# Designing a minibinder against CutA

The target is the divalent-cation tolerance protein CutA from an unclassified Candidatus Peregrinibacteria organism, possibly just one domain of it. The binding site consists mostly of β-strands, with helices and loops alongside.

Target sequence: MEQLFYITTKNKAEAKKIGRVLVKEKLATCINCWGGVDSVYWWKGKIEETKEGVLLVKTTEQLKRAVVKRIKELHSYEEPSIIGL

Starting binder, 75 residues: GSSYEYELPDPARKFLINAFDSAMEAARRGRFTREIARRALERVRRFFAEQGVEHADLYLGIFGSFLENLLRQQQ

Predicted structure:
């Protein structure tokens, strides 16, 4: 069965950089990346707005653990958001 | 950002992956329109409701963002 991962990144450039490595190392069959979603919310009486990059990775269940490990090695965040679909 | 864990039941995961693949194929063939995107999102939303998927809005947001990116890439 195929496996998709949805990863948030600092920006689109990071998503593209990570995605290219995963494809070059044959850990992903394809990737998509784009600019992040604007999140607007109230926090402690202030409107907060954030933007991030998004990386979508298509791989296999056999490779899923290797993909997660490699993303963590490449990602600028210490604890990146990685969602298995 | 922070880490969190969510888990789709197998039927919902399979349905969502097929929805991603179908949208990518339609876009590759030059047939992906905003109406097709709307219908694709509605089908996933309906299936997730039938399956009682927890955190359905998260997955729908992810899929919706992907669909918008496909629409932009066809310019």
């Amino acid at each position: 069965m195929e496996q998709l991962f949805y990863i948030t990144t600092k920006n689109k450039a990071e998503a593209k950089k990570i995605g290219r490595v995963l494809v070059k190392e044959k850990l992903a069959t394809c990737i998509n990346c784009w600019g992040g979603v604007d999140s607007v919310y109230w926090w402690k009486g202030k409107i907060e707005e954030t933007k991030e990059g998004v990386l979508l990775v298509k791989t296999t269940e056999q490779l899923k653990r290797a993909v997660v490990k490699r993303i963590k090695e490449l990602h600028s965040y210490e604890e990146p958001s990685i969602i298995g679909l | 950002g922070s880490s969190y864990e969510y888990e789709l039941p197998d039927p919902a995961r399979k349905f969502l992956i097929n929805a991603f693949d179908s949208a990518m194929e339609a876009a590759r063939r030059g047939r992906f329109t905003r109406e097709i995107a709307r219908r694709a999102l509605e089908r996933v939303r309906r299936f997730f409701a039938e399956q009682g998927v927890e955190h359905a809005d998260l997955y729908l947001g992810i899929f919706g963002s992907f669909l918008e990116n496909l629409l932009r890439q066809q310019q």

All structures and binding changes here come from computational prediction, not measurement. Each mutant is made from the current lead, the best binder so far, and compared with it. Mutations come in groups, so none can take sole credit or blame.

## Mutant 1

Do tyrosine in place of Gly1, methionine in place of Lys14 and isoleucine in place of Asn69 strengthen or weaken the complex? They are predicted to weaken it, and are dropped.

In the starting binder, Gly1 grazes target Glu79, Lys14 rests on target Met1, and Asn69 lies against target Trp34. The mutant cannot be placed reliably, so contacts cannot explain the decline.

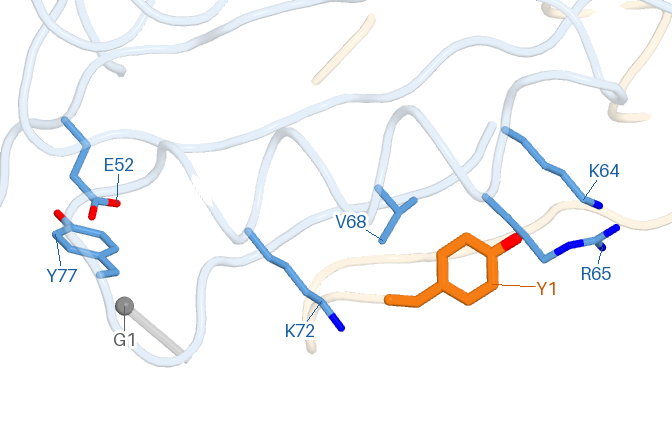
Tyrosine in place of Gly1, overlaid on the earlier pose near target Val68, Lys72 and Tyr77, with the old residue gray, the new orange and the target's blue. Throughout, dashed lines are the polar contacts of just the one model drawn; the text counts only contacts that most of the models share.

## Mutant 2

How would tyrosine in place of Ser3, asparagine in place of Asp21 and tyrosine in place of Asn69 change the interaction? They would strengthen it, by prediction, and this mutant becomes the current lead.

Where Ser3 hardly reached the target, Tyr3 lies against its Phe5, Val68 and Ile82. Asp21 formed a salt bridge with target Lys58 but sat near the like-charged target Glu2. Neutral Asn21 hydrogen-bonds to both, probably relieving repulsion. Tyr69 keeps the contact with target Trp34 and adds packing and a hydrogen bond with target Asn32.

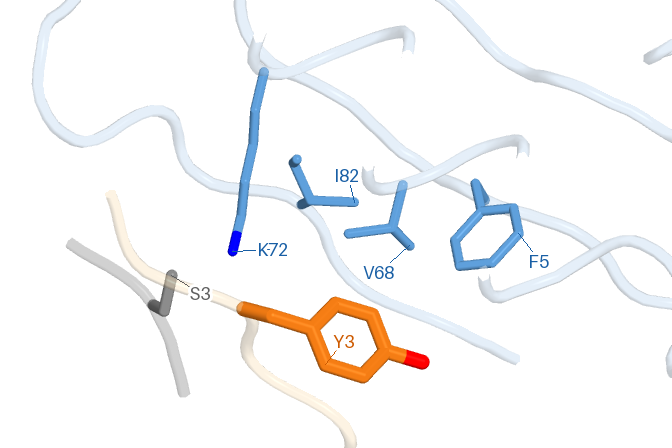
Tyrosine in place of Ser3 by target Phe5, Val68 and Ile82, with the old binder overlaid on the new pose.

## Mutant 3

Can asparagine in place of Phe20 and tryptophan in place of Tyr69 be regarded as beneficial for engaging the target? No, they are predicted to be highly detrimental, and are discarded.

No dependable pose emerges. Phe20 had covered target Leu4, Leu56 and Leu85, a greasy patch that a small amide probably suits poorly. Tryptophan also lacks the hydroxyl of Tyr69.

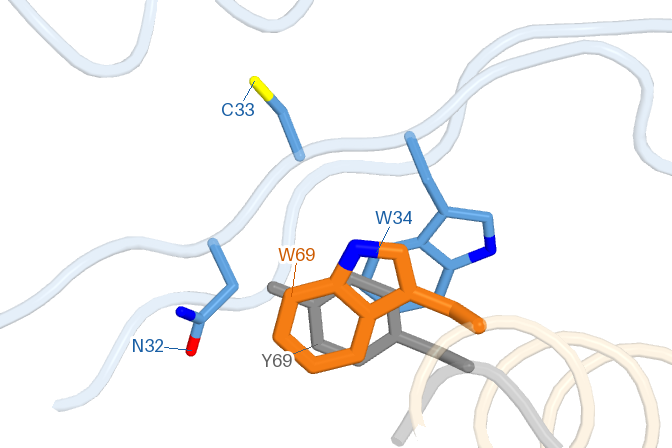
Tryptophan in place of Tyr69, with target Asn32 and Trp34.

## Mutant 4

Do serine in place of Gly1, phenylalanine in place of Tyr4 and glutamine in place of Ser65 strengthen or weaken the complex? They strengthen the modelled complex, and all are carried forward.

Like Ser65, Gln65 hydrogen-bonds to target Tyr6 and Trp34, but its longer side chain also packs against both rings, a plausible source of the gain. Position 1 stays peripheral, while Phe4 loses the backbone hydrogen bond Tyr4 made to target Ile82.

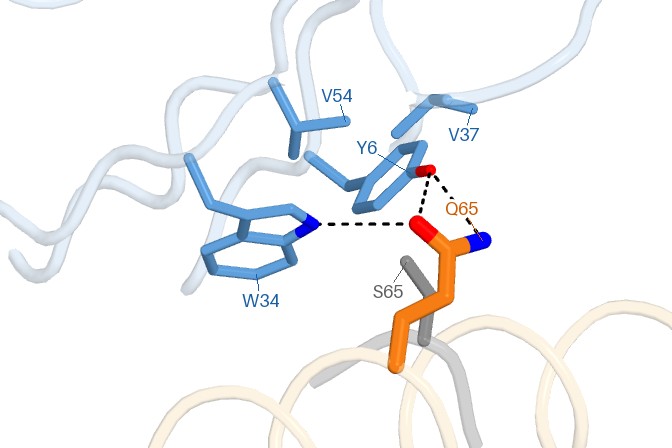
Glutamine in place of Ser65, with target Tyr6 and Trp34.

## Mutant 5

How would serine in place of Tyr3 and isoleucine in place of Lys14 change the interaction? They likely wouldn't change predicted binding, so the current lead stays.

In this lead, Tyr3 only brushes target Ser81, so there may be little for serine to lose. Ile14 reaches target Met1, where Lys14 now has no stable contact, but brings no net gain.

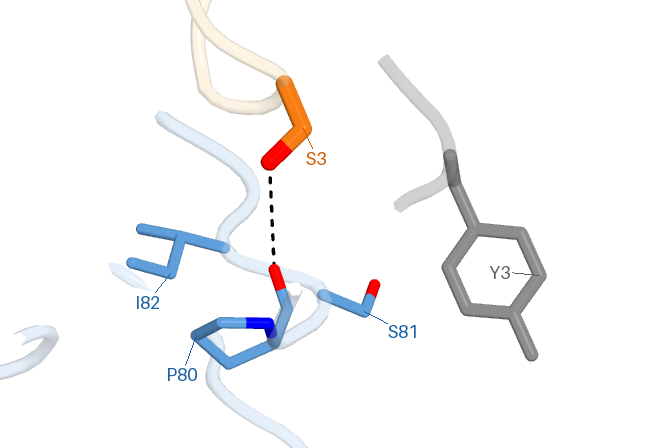
Serine in place of Tyr3 near target Pro80, Ser81 and Ile82, with the old binder overlaid on the new pose.

## Mutant 6

Can proline in place of Leu58 and phenylalanine in place of Tyr69 be regarded as beneficial? No, they are computed to be detrimental, and neither is kept.

Phe69 still lies against target Asn32 and Trp34 but cannot hydrogen-bond to Asn32. Pro58 gives up leucine's contact with target Ile83 and may distort the binder's third helix. Binder Gln65 also loses its packing.

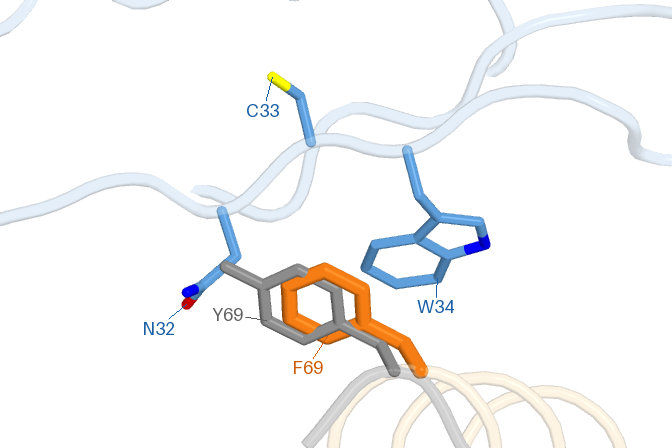
Phenylalanine in place of Tyr69, with target Asn32 and Trp34.

## Mutant 7

Do phenylalanine in place of Ile17 and glutamine in place of Met24 strengthen or weaken the complex? They are predicted to do neither, and the current lead stands.

Ile17 touches target Glu2, and the larger Phe17 also reaches target Leu4 and Lys58. Binder Asn21, however, loses its hydrogen bond to Glu2, perhaps cancelling the gain. Position 24 remains marginal with either side chain.

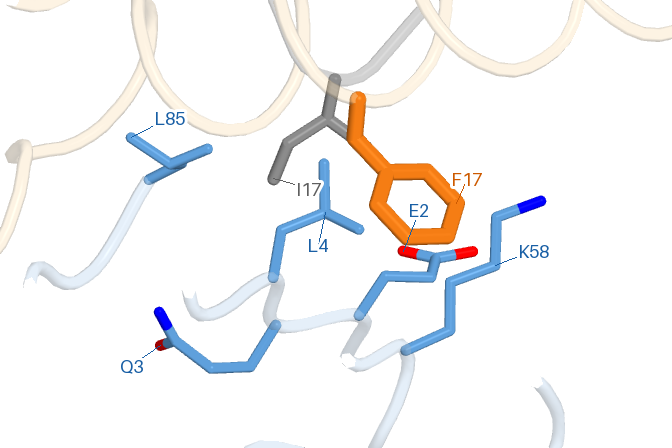
Phenylalanine in place of Ile17, with target Glu2, Leu4 and Lys58.

## Mutant 8

How would tryptophan in place of Ser1, leucine in place of Asp10 and aspartate in place of Phe20 change the interaction? They would be expected to weaken it greatly, and are set aside.

The mutant's placement is uncertain. Ser1 and Asp10 had little or no target contact, so suspicion falls on position 20, where burying a charge against the target's leucines should be costly.

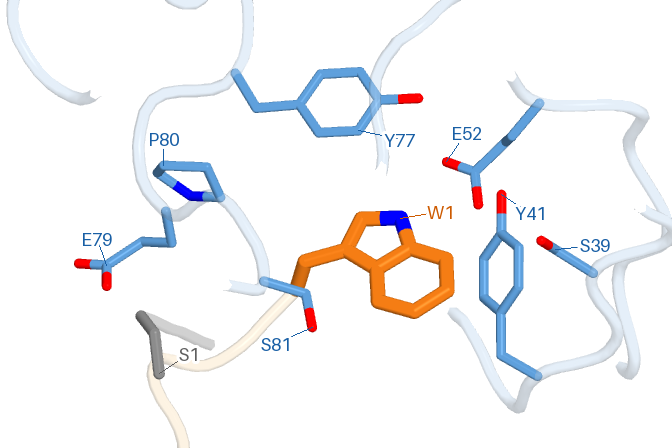
Tryptophan in place of Ser1, overlaid on the earlier pose near target Tyr77, Glu79 and Pro80.

## Mutant 9

Can valine in place of Ile17 and glutamate in place of both Gln65 and Tyr69 be regarded as beneficial? No, they are detrimental to predicted binding, and the current lead remains.

Glu65 retains only its hydrogen bond to target Tyr6. Glu69 touches target Trp34 but loses target Asn32, suggesting that carboxylates suit this largely aromatic patch poorly. Val17 shifts contact from target Glu2 to Leu4.

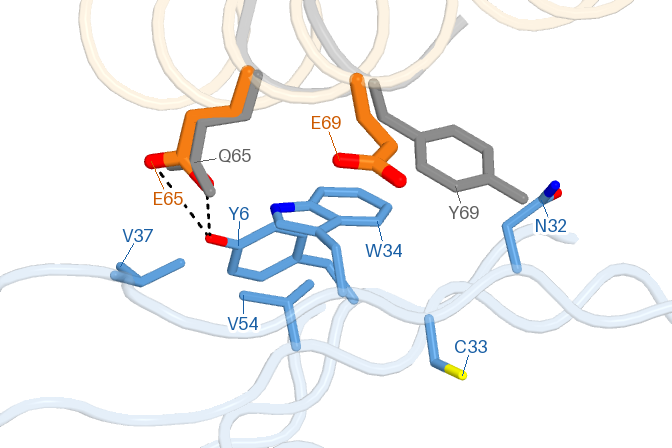
Glutamate in place of Gln65 and Tyr69, with target Tyr6, Asn32 and Trp34.

## Mutant 10

Do glutamate in place of Asn21, leucine in place of Met24 and serine in place of Tyr69 strengthen or weaken the complex? They are predicted to weaken it sharply, and are dropped.

With no trustworthy pose, any explanation is tentative. Glu21 would return a negative charge near target Glu2, and Ser69 lacks the ring that covered target Asn32 and Trp34.

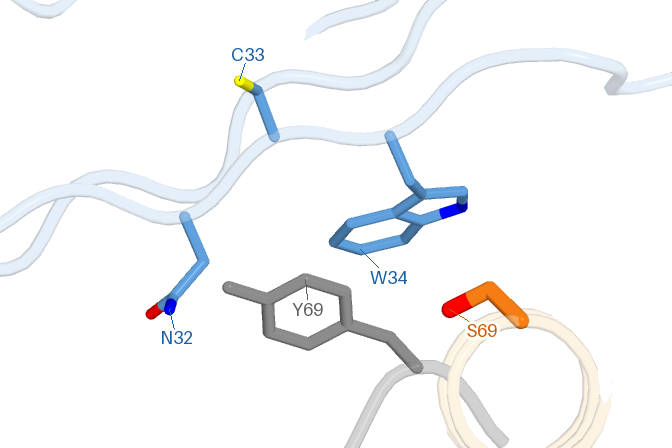
Serine in place of Tyr69, with target Asn32 and Trp34.

## Mutant 11

How would glutamine in place of Tyr59 and tyrosine in place of Gln65 change the interaction? They would greatly weaken it, as modelled, and neither is carried forward.

Gln59 scarcely reaches target Leu85, on which Tyr59 rested. Tyr65 packs against target Tyr6, Trp34 and Val37 but forfeits glutamine's hydrogen bonds. These losses apparently outweigh new backbone bonds from binder Phe4 and a salt bridge from binder Glu5.

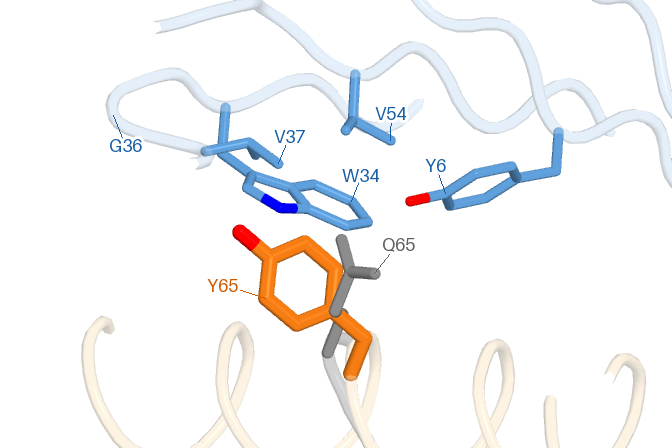
Tyrosine in place of Gln65, with target Tyr6, Trp34 and Val37.

## Mutant 12

Can isoleucine in place of Phe4, histidine in place of Arg13 and phenylalanine in place of Ile62 be regarded as beneficial? No, the prediction finds them severely detrimental, and they are discarded.

Arg13 hydrogen-bonds to target Gln3 and the backbones of target Glu2 and Leu85; the shorter His13 keeps only the Leu85 bond. Phe62 retains isoleucine's partners, but its bulk may explain why binder Leu58 and Gln65 lose packing. Ile4 gains a backbone bond to target Ile82.

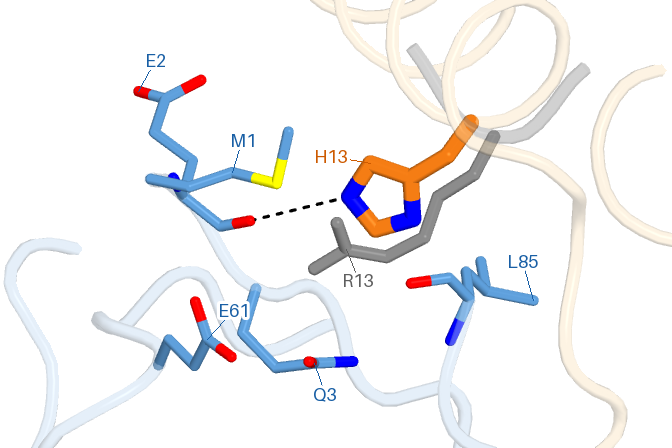
Histidine in place of Arg13, with target Glu2, Gln3 and Leu85.

## Mutant 13

Do proline in place of the binder's Tyr6 and methionine in place of Leu8 strengthen or weaken the complex? They are predicted to strengthen it greatly, making this mutant the current lead.

Pro6 settles against target Gly84 and Leu85, where tyrosine only grazed Gly84. Binder Ser2 and Phe4 gain backbone hydrogen bonds to target Ile82, and binder Tyr3 meets target Phe5. Proline's rigidity may hold this segment alongside the target's strand. Neither residue at position 8 makes lasting contact.

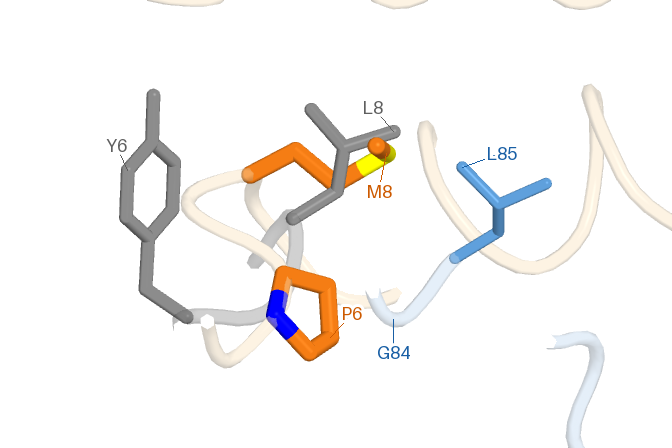
Proline in place of Tyr6 and methionine in place of Leu8, with target Gly84 and Leu85.

## Mutant 14

How would aspartate in place of Asn18, glutamate in place of Arg31 and methionine in place of Leu58 change the interaction? They likely wouldn't alter predicted binding, and are not adopted.

Positions 18 and 31 have no stable target contact before or after, which probably explains their tolerance of charge changes. Met58 sits more snugly than leucine against target Ile83, without evident benefit.

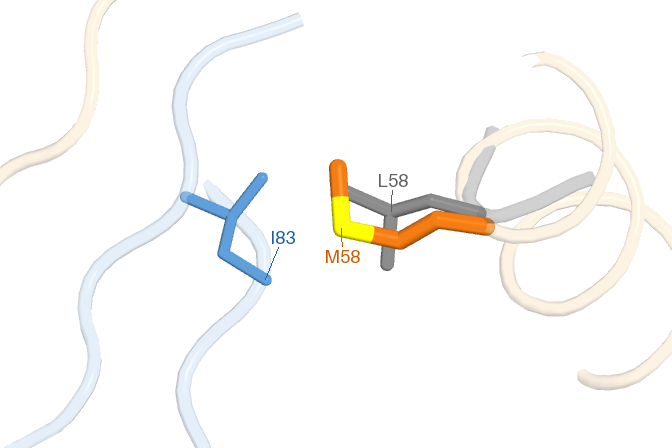
Methionine in place of Leu58, with target Ile83.

## Mutant 15

Can phenylalanine in place of Tyr3, aspartate in place of Glu5 and valine in place of Ile62 be regarded as beneficial? No, they are computed to be strongly detrimental, and the current lead stays.

Phe3 preserves tyrosine's packing, and Asp5 keeps the salt bridge to target Lys64. The smaller Val62 loses target Ile83, while binder Pro6 comes away from target Gly84 and Leu85. Even modest shortening may loosen this fit.

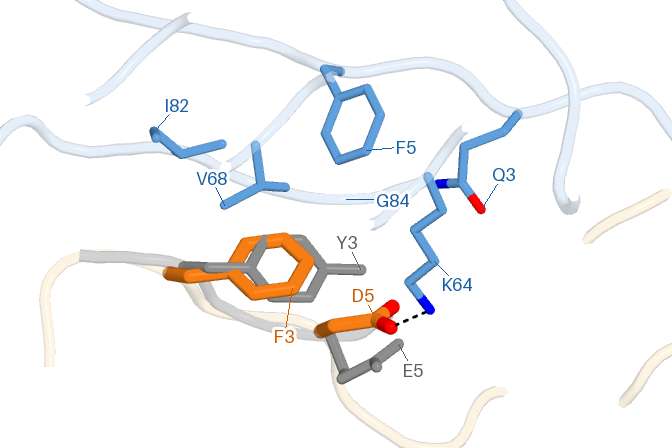
Phenylalanine in place of Tyr3 and aspartate in place of Glu5, with target Phe5, Lys64, Val68 and Ile82.

## Mutant 16

Do leucine in place of Phe4, phenylalanine in place of Arg13 and alanine in place of Ile62 strengthen or weaken the complex? They are predicted to weaken it severely, and are dropped.

No credible pose is found. Phenylalanine cannot supply arginine's side-chain hydrogen bonds or its salt bridge to target Glu61. Alanine probably leaves a gap where Ile62 met target Tyr6, Ile83 and Leu85.

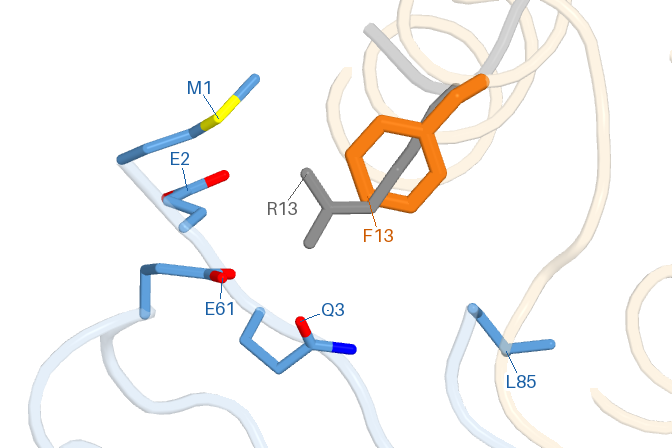
Phenylalanine in place of Arg13, with target Glu2, Gln3, Glu61 and Leu85.

## Mutant 17

How would proline in place of Ser2, valine in place of Phe4 and tryptophan in place of Tyr69 change the interaction? They would weaken it, by prediction, and are not kept.

Pro2, which has no backbone NH, loses serine's hydrogen bond to target Ile82, whereas Val4 preserves the backbone pairing at its position. Trp69 still covers target Asn32 and Trp34 but loses the hydrogen bond to Asn32.

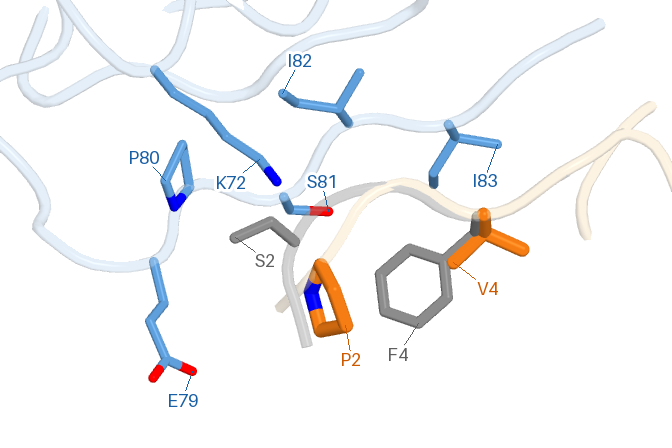
Proline in place of Ser2 and valine in place of Phe4, with target Pro80, Ile82 and Ile83.

## What this target wants

The best design is mutant 13, which combines the mutations of mutants 2, 4 and 13 and is predicted to bind far better than the starting binder.

Its sequence: SSYFEPEMPDPARKFLINAFNSAMEAARRGRFTREIARRALERVRRFFAEQGVEHADLYLGIFGQFLEYLLRQQQ

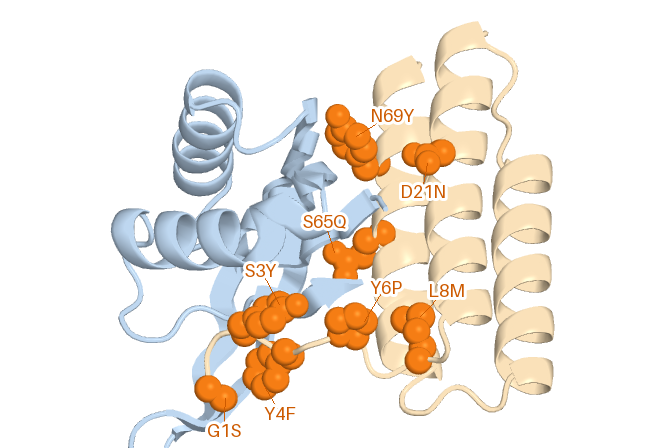
The final complex, with the target pale blue, the binder pale orange and side chains that differ from the start as orange spheres.

The predictions favor a binder whose N-terminal segment pairs, backbone to backbone, with target Ile82 and Gly84 through positions 2 and 4. Binder Pro6 packs alongside, Tyr3 covers target Phe5 and Val68, and Glu5 pairs with target Lys64.

In the first helix, they favor a long, positive arginine at 13 near target Glu61, a hydrophobic phenylalanine at 20 over the target's leucines, and a neutral asparagine at 21 between target Glu2 and Lys58. In the third helix, they favor Tyr59 on target Leu85 and a medium-sized isoleucine at 62. Around target Trp34, binder Phe66 supplies an aromatic ring, while Gln65 and Tyr69 both pack and hydrogen-bond.

Although no mutation is tested alone, the predictions argue against polar residues at binder position 20, negative charge at 21, 65 or 69, and proline at 2 or 58. They also disfavor replacing Arg13, resizing Ile62, or giving up the hydrogen bonds of Gln65 and Tyr69 for packing alone.